Engineer: The target is mitochondrial ribosome-recycling factor from Rhabditida: MCTPLFVGSSRLARYCLQARLPHYCFLASRIHSSVINSKVRRTEKIKKQSSSVLHSALVASEKNALVQGALKEMKEMEAVLCDELVKHFSLQVDLRIYEDLLVKLEKGGESKMSHLGRVSLKSPRMVMINFVDNPSAIKWAKLAIQKSHLNVTPQQEGAVLYIPVPRMTRERREQLAHDAKVKIFSDYKKALNDIYVRFDKSNQSSVKQDEMHQTRQVLLDVKHAMESRGMELIEKKRNELLTEVV

The starting nanobody, numbered sequentially along the chain, is: QVQLVESGGGLVQAGGSLTLSCVASGRTFSFPYMGWFRQAPGKEREFVAAINLNDGSTNYADSVKGRFTISRDDAKNTVYLQMNSLKPEETAVYYCAAKYFSYDYFGREDFQYWGQGTQVTVSS

Structure prediction before any mutation:
């Protein structure tokens, strides 16, 4: 789930696929193998308590520049994690791969596929590139796709290319699910810890020792909350990868 | 925040050599990958080379394999690109970049931090 909480003017927020995949990372609070109504009710109660406690802590720290700075950077990192999970850990076809493909034209020029034709999905596993306004580019676009690492075969019908995209194998899905839990989460935790360490170094120059210790504890609490949010995003993605029937 | 500063660009004759440097500052140095991209006039920014800072493994674009070498100096938070046997078509602005995730995808959209670039000009 991509949380849009931090969609400000940050450069990192621009890497989120909100325009194309607006809801794939937007899974506010789902849970593992859910069980009967009693577990659902407990989960909602826990979320209300956690949300209330987090809200109270954030209000109490509203004027603390170090906590607000760290939170901002950690939310940016969460957005990077969301974008990563959408780009490289998704069963869905990513049109950006096709839109950003460089096409070498007849006279040695280069242009992005998106500048030569209109890329869209005809179906979940069928990419369509429409060249009605630029039919002379079709043969060069076809060559670019054939020479790419995409391992797909374009099929031309008139001024349109159709690209069937093979479904991901079970072995590939299992490898992605493993990498998400082992590699991606570890990298994410390291990034959050680096943010914490940097802001705590700035906190260590505080004049008042009681305020320094209180700020450190809030910084740690925020880091751990962001770690938990990241784990939830990753487990959701892993479940999607591991439950796909092909 | 994180700042990446390139240096070492300049004018060199075809067949010559040049070493680029990139110093990372700001954040604690824990990126899994740092690397180099280049952008020639009228072209898109393209991947050149990357080094994994956890295990030292390297990745190169096919066009530079055997001629370019990426290396690091962890004590100085610096990554180097040694470019040998330079060709005129390698004239470009070279950018240092860093990414948070350790998987092996090297598109420009996979890197989160960028330097301002350094000009390399290879004369005929």
């Amino acid at each position: 789930m991509c949380t849009p909480l931090f969609v400000g003017s940050s450069r990192l927020a621009r890497y989120c696929l909100q325009a194309r995949l607006p809801h794939y990372c937007f899974l506010a609070s789902r849970i593992h193998s859910s069980v009967i109504n009693s577990k659902v009710r407990r989960t909602e109660k826990i979320k209300k308590q956690s949300s209330s406690v987090l809200h109270s802590a954030l209000v109490a720290s509203e004027k603390n520049a170090l906590v607000q700075g760290a939170l901002k950077e950690m939310k940016e990192m969460e957005a990077v994690l969301c974008d990563e999970l959408v780009k490289h850990f998704s069963l869905q076809v990513d049109l950006r791969i096709y839109e950003d493909l460089l096409v070498k034209l007849e006279k040695g020029g280069e242009s992005k596929m998106s500048h030569l034709g209109r890329v869209s999905l005809k179906s979940p596993r069928m990419v369509m590139i429409n060249f009605v306004d630029n039919p002379s580019a079709i043969k060069w676009a076809k060559l670019a796709i054939q020479k790419s690492h995409l391992n797909v075969t374009p099929q031309q019908e008139g001024a349109v290319l159709y690209i069937p995209v093979p479904r991901m194998t079970r072995e590939r899905r299992e490898q992605l699910a493993h990498d998400a839990k082992v590699k991606i989460f570890s990298d994410y935790k390291k990034a959050l810890n680096d943010i914490y360490v940097r802001f705590d170094k700035s906190n260590q120059s505080s004049v008042k020792q009681d305020e320094m210790h209180q700020t450190r504890q809030v910084l740690l609490d925020v880091k751990h909350a962001m770690e938990s949010r990241g784990m939830e995003l990753i487990e959701k993605k892993r479940n999607e990868l591991l439950t796909e029937v092909v | 925040q994180v700042q990446l500063v390139e240096s070492g660009g300049g004018l060199v004759q075809a067949g010559g050599s040049l070493t680029l440097s990139c110093v990372a500052s700001g954040r604690t140095f824990s990126f899994p990958y740092m690397g180099w991209f280049r952008q020639a006039p009228g072209k898109e920014r393209e991947f050149v080379a990357a080094i994994n800072l956890n295990d030292g493994s390297t990745n190169y674009a096919d066009s530079v394999k055997g001629r370019f070498t990426i290396s690091r100096d962890d004590a100085k938070n610096t990554v180097y690109l040694q470019m040998n046997s330079l060709k005129p078509e390698e004239t470009a602005v070279y950018y240092c970049a860093a990414k948070y995730f350790s998987y092996d995808y090297f598109g420009r959209e996979d890197f989160q931090y960028w330097g301002q670039g350094t000009q390399v000009t290879v004369s005929s």

Analyst: All structures and binding effects here are computed rather than measured.

Engineer: In what direction, if any, would F101A move binding to the target?

Analyst: Sharply downward, by prediction. F101, in the binder's CDR3 loop, rests against the target's helical residues V80, L81, E84, I184, D187 and Y188. Alanine leaves only a methyl group to fill that partly hydrophobic patch, which probably explains why no reliable pose emerges. The starting design remains the baseline.

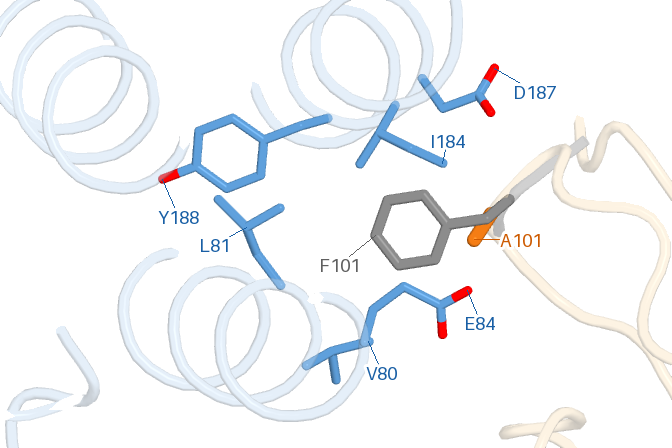
F101A, overlaid on the earlier pose near target V80, L81, I184 and Y188, with the old side chain gray, the new one orange and target residues blue. Each close-up shows one of several predicted models, with close polar atoms joined by dashes; some don't hold up in repeat predictions, and the text doesn't count them.

Engineer: Briefly: S102T/D110L and binding?

Analyst: Predicted to impair it, so we keep neither change. In CDR3, S102 hydrogen-bonds to target D187 through both backbone and side chain. D110 sits near the like-charged target E84, but forms a salt bridge with K87 and a hydrogen bond to H88. Leucine can make neither side-chain bond, and threonine's extra methyl may crowd its site. The mutant's pose is uncertain, and either change could be responsible.

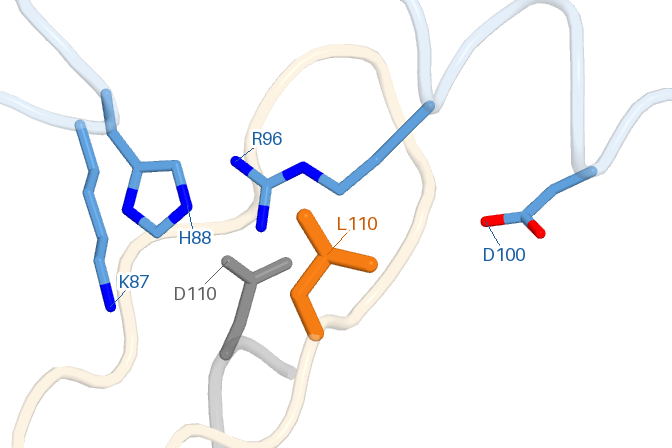
D110L with target K87, H88, R96 and D100.

Engineer: For binding, is the F29V mutant an upgrade or a downgrade?

Analyst: Neither; a sideways move is predicted. F29, in CDR1, has no consistent target contact, while valine touches target A191. Elsewhere, binder D110 is no longer close to target E84, but binder R108 approaches target K112. Trading one like-charge pairing for another may leave little net effect. The baseline stands.

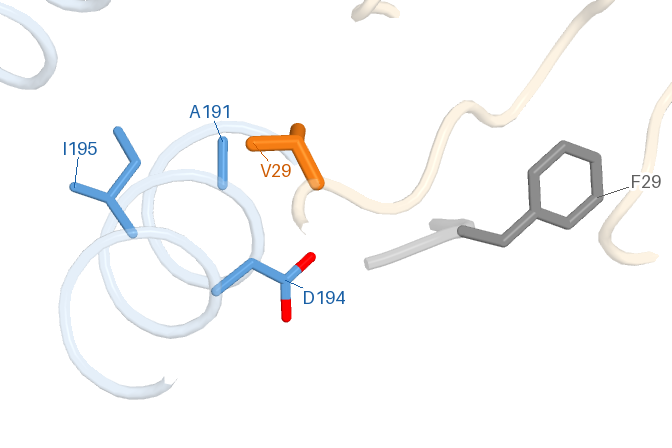
F29V near target A191, D194 and I195, with the old binder overlaid on the new pose.

Engineer: What would you expect E109S/Q112N to do to binding strength, if anything?

Analyst: Probably strengthen it, and this mutant becomes the baseline. Both positions are in CDR3. Serine preserves the backbone hydrogen bond from position 109 to target K87, while the shorter asparagine gives up Q112's contact with target V80. Those contacts don't explain the gain. Removing a negative charge near an acidic stretch of the target might help, but neither change is tested alone.

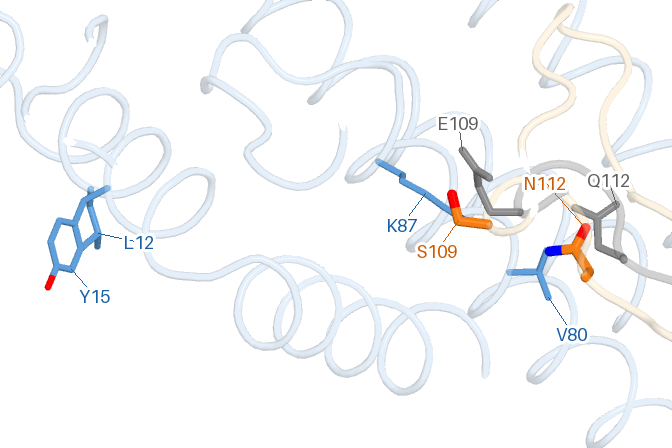
E109S/Q112N with target V80, K87, L12 and Y15.

Engineer: What does S30E do to binding?

Analyst: It greatly weakens predicted binding and leaves no dependable pose. S30, in CDR1, lies against target K190 and hydrogen-bonds to D194. Glutamate might seem a good partner for the lysine, but it replaces a small hydrogen-bond donor with a longer, negative side chain beside an aspartate. Repulsion or crowding is plausible. We keep serine.

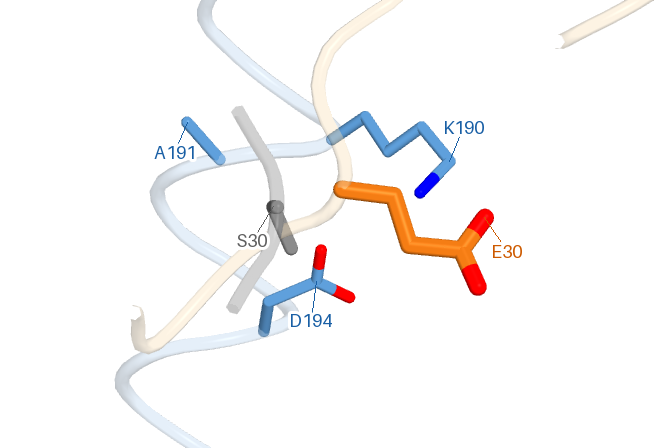
S30E beside target K190, A191 and D194.

Engineer: Which way, if any, would F101Y move binding?

Analyst: Steeply downward in the prediction, with no trustworthy pose. Tyrosine adds just a hydroxyl to the ring that sits among target V80, L81, I184 and Y188. That group needs room and a hydrogen-bond partner, and this site may lack one or both. F101 stays.

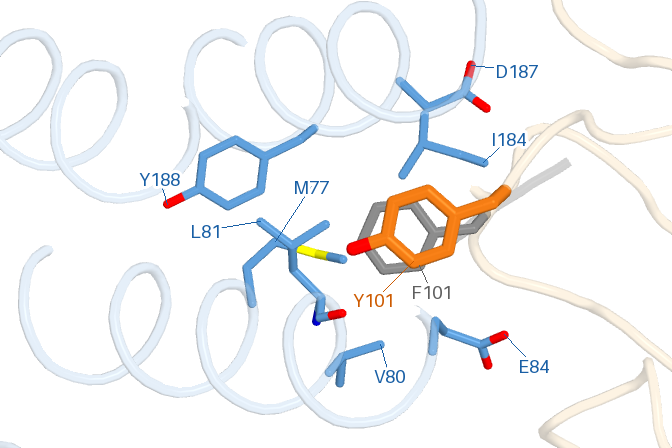
F101Y among target M77, V80, L81, I184 and Y188.

Engineer: Briefly: F101G/Y103G and binding?

Analyst: Predicted to impair it severely, so the baseline holds. The mutant loses the F101 ring and the CDR3 tyrosine that lies against target F89 and I184, and it has no convincing pose. Glycines may also loosen the loop. Given F101A, losing phenylalanine could be enough, so this says little about position 103.

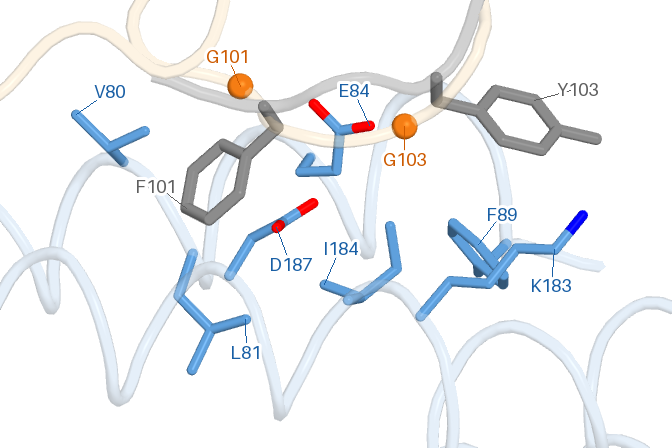
F101G/Y103G with target V80, L81, E84, F89 and I184.

Engineer: Is Y103T an upgrade or a downgrade for binding?

Analyst: A predicted upgrade, and the new baseline. Threonine gives up tyrosine's contact with target I184, but still touches F89 and adds a hydrogen bond to E84. Binder S109 also gains a hydrogen bond to target K87, and binder D110 regains its salt bridge there. A short side chain with both a hydroxyl and a methyl seems to suit this mixed surface, perhaps letting the loop settle better.

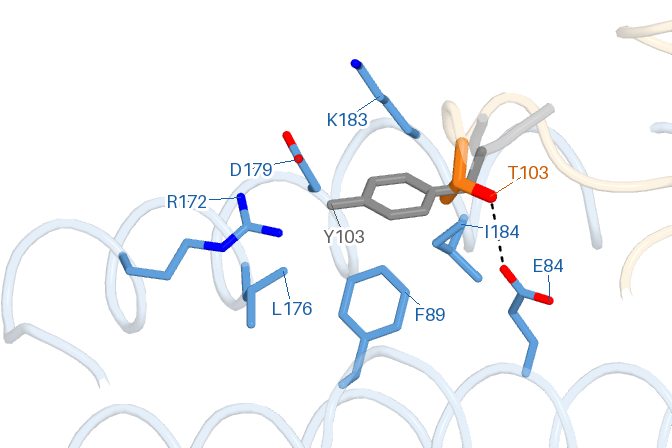
Y103T with target E84, F89 and I184.

Engineer: What would you expect from Y105I for binding strength?

Analyst: Probably weaker binding. Y105, in CDR3, rests on target H88 and hydrogen-bonds to R172. Isoleucine maintains the H88 contact but has no polar group to offer the arginine. That suggests tyrosine's reach and hydroxyl matter here, so we retain it.

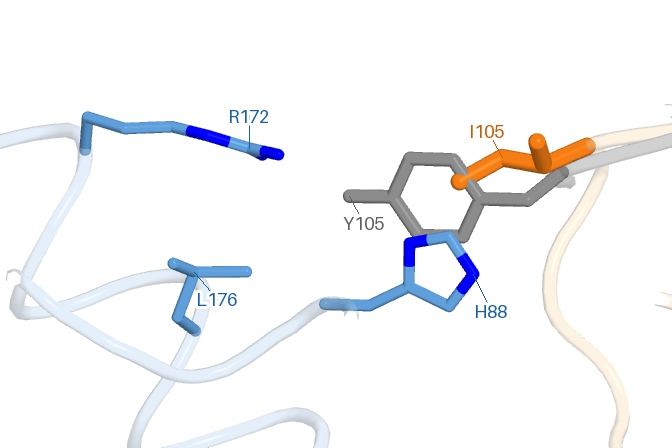
Y105I near target H88, R172 and L176.

Engineer: What does G26A/N54S do to binding?

Analyst: Nothing notable; predicted binding holds steady. Position 26, in CDR1, makes no lasting target contact as glycine or alanine. N54, in CDR2, only grazes target D187 and K190, and the shorter serine loses that touch. Both seem peripheral, and neither change is carried forward.

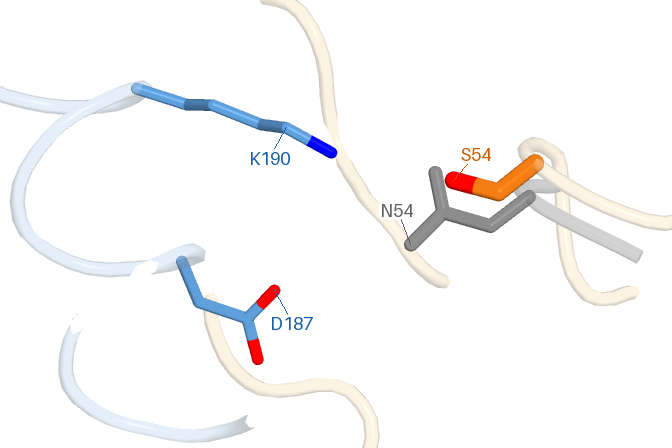
N54S near target D187 and K190.

Engineer: In what direction, if any, would F101W/S102D move binding?

Analyst: Far downward, as modelled, so the baseline is unchanged. Tryptophan covers the target residues that F101 touches in this baseline, including M77, and reaches Y188 too. Aspartate keeps the backbone hydrogen bond to target D187, but loses serine's side-chain bond and puts one acid beside another. Binder T103 also loses its bond to target E84. Charge repulsion, a bulky ring displacing the loop, or both could be responsible.

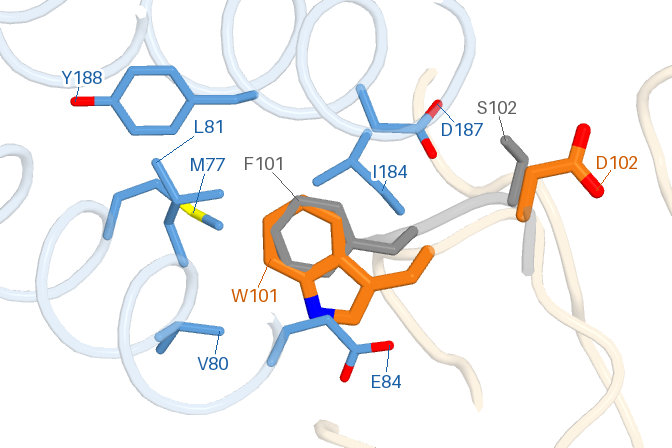
F101W/S102D with target M77, V80, E84, D187 and Y188.

Engineer: Briefly: S30T and binding?

Analyst: No real effect is predicted. Threonine preserves serine's contact with target K190 and hydrogen bond to D194, and also rests against D194. Set beside S30E, this suggests the site accepts a small, neutral side chain with a hydroxyl. The extra methyl brings no clear benefit, so S30 stays.

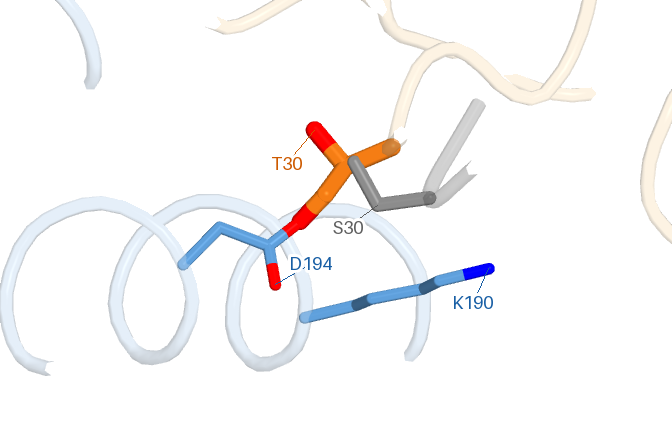
S30T beside target K190 and D194.

Engineer: For binding, is Y100V an upgrade or a downgrade?

Analyst: An upgrade by prediction, and it becomes the baseline. Y100, in CDR3, touches target M77, V80 and A191. Valine touches only M77, and neighbouring binder F101 loses its own M77 contact. The contacts alone don't account for the gain. A compact hydrophobic side chain may fit the methionine with less strain on the loop, though that is conjecture.

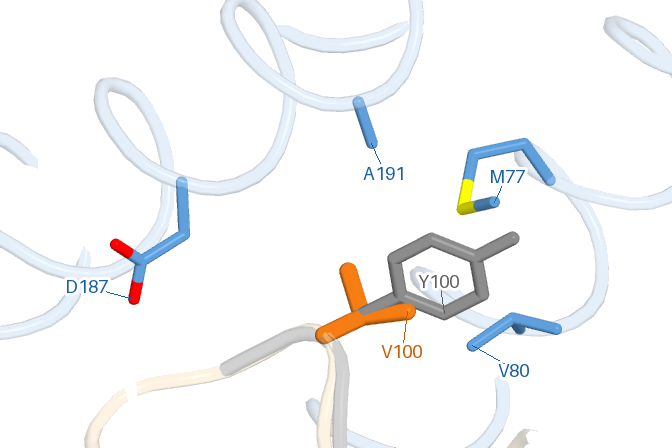
Y100V with target M77, V80, D187 and A191.

Engineer: What would you expect F29V to do to binding on this baseline?

Analyst: Probably nothing, so we keep F29. Phenylalanine just brushes target D194, and valine brushes both K190 and D194. Nearby in the binder, R27 comes to rest on D194, and T28 hydrogen-bonds to it through backbone and side chain. These additions bring no clear predicted gain, and the contacts don't show why.

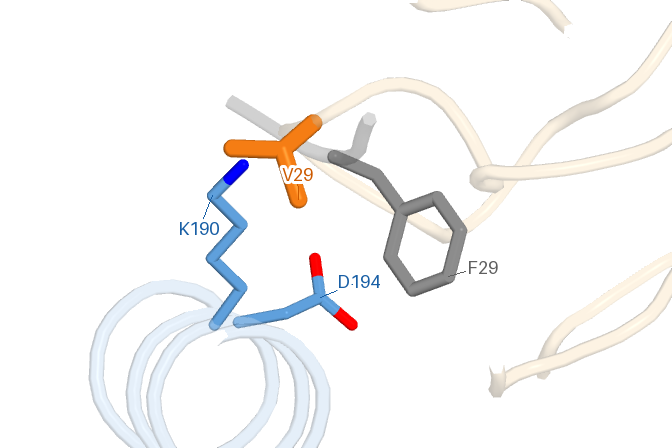
F29V near target K190 and D194.

Engineer: Which design is best overall?

Analyst: The one carrying Y100V/Y103T/E109S/Q112N, all in CDR3. Its modelled interface is confident, and it is predicted to bind far better than the start: QVQLVESGGGLVQAGGSLTLSCVASGRTFSFPYMGWFRQAPGKEREFVAAINLNDGSTNYADSVKGRFTISRDDAKNTVYLQMNSLKPEETAVYYCAAKVFSTDYFGRSDFNYWGQGTQVTVSS

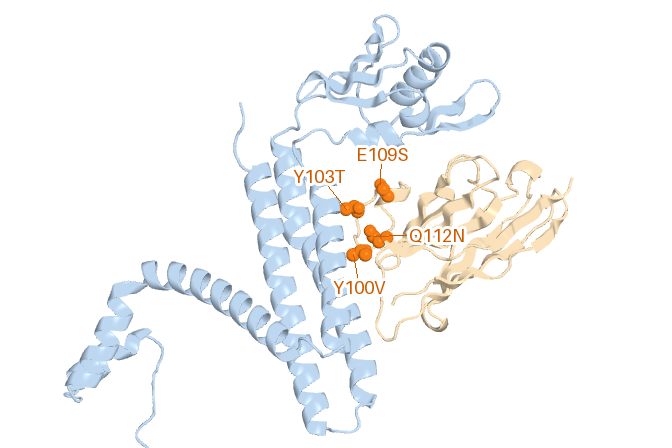
The final complex, with the target pale blue, the binder pale orange and side chains that differ from the start as orange spheres.

Engineer: What does this target want from a binder?

Analyst: The predictions favor an interface carried by CDR3, with F101 set against target V80, L81, I184 and Y188. Around it, they favor a compact hydrophobic V100 on target M77, a small donor in S102 for target D187, and T103 serving both target E84 and F89. Binder Y105 links target H88 and R172, while S109 and D110 give target K87 a hydrogen bond and a salt bridge. Outside CDR3, serine or threonine at binder position 30 suits target D194, and framework E44 contacts target L102, K112 and H115.

The predictions argue against shrinking F101 or adding a hydroxyl to it, placing an acid at position 30, and swapping Y105 for a purely hydrophobic isoleucine. Paired changes also counsel caution with tryptophan at 101, aspartate or threonine at 102, and leucine at 110. Positions 26, 29 and 54 appear tolerant of the changes tried. Overall, the predictions favor a well-fitted phenylalanine surrounded by matched polar partners over extra bulk or contact for its own sake.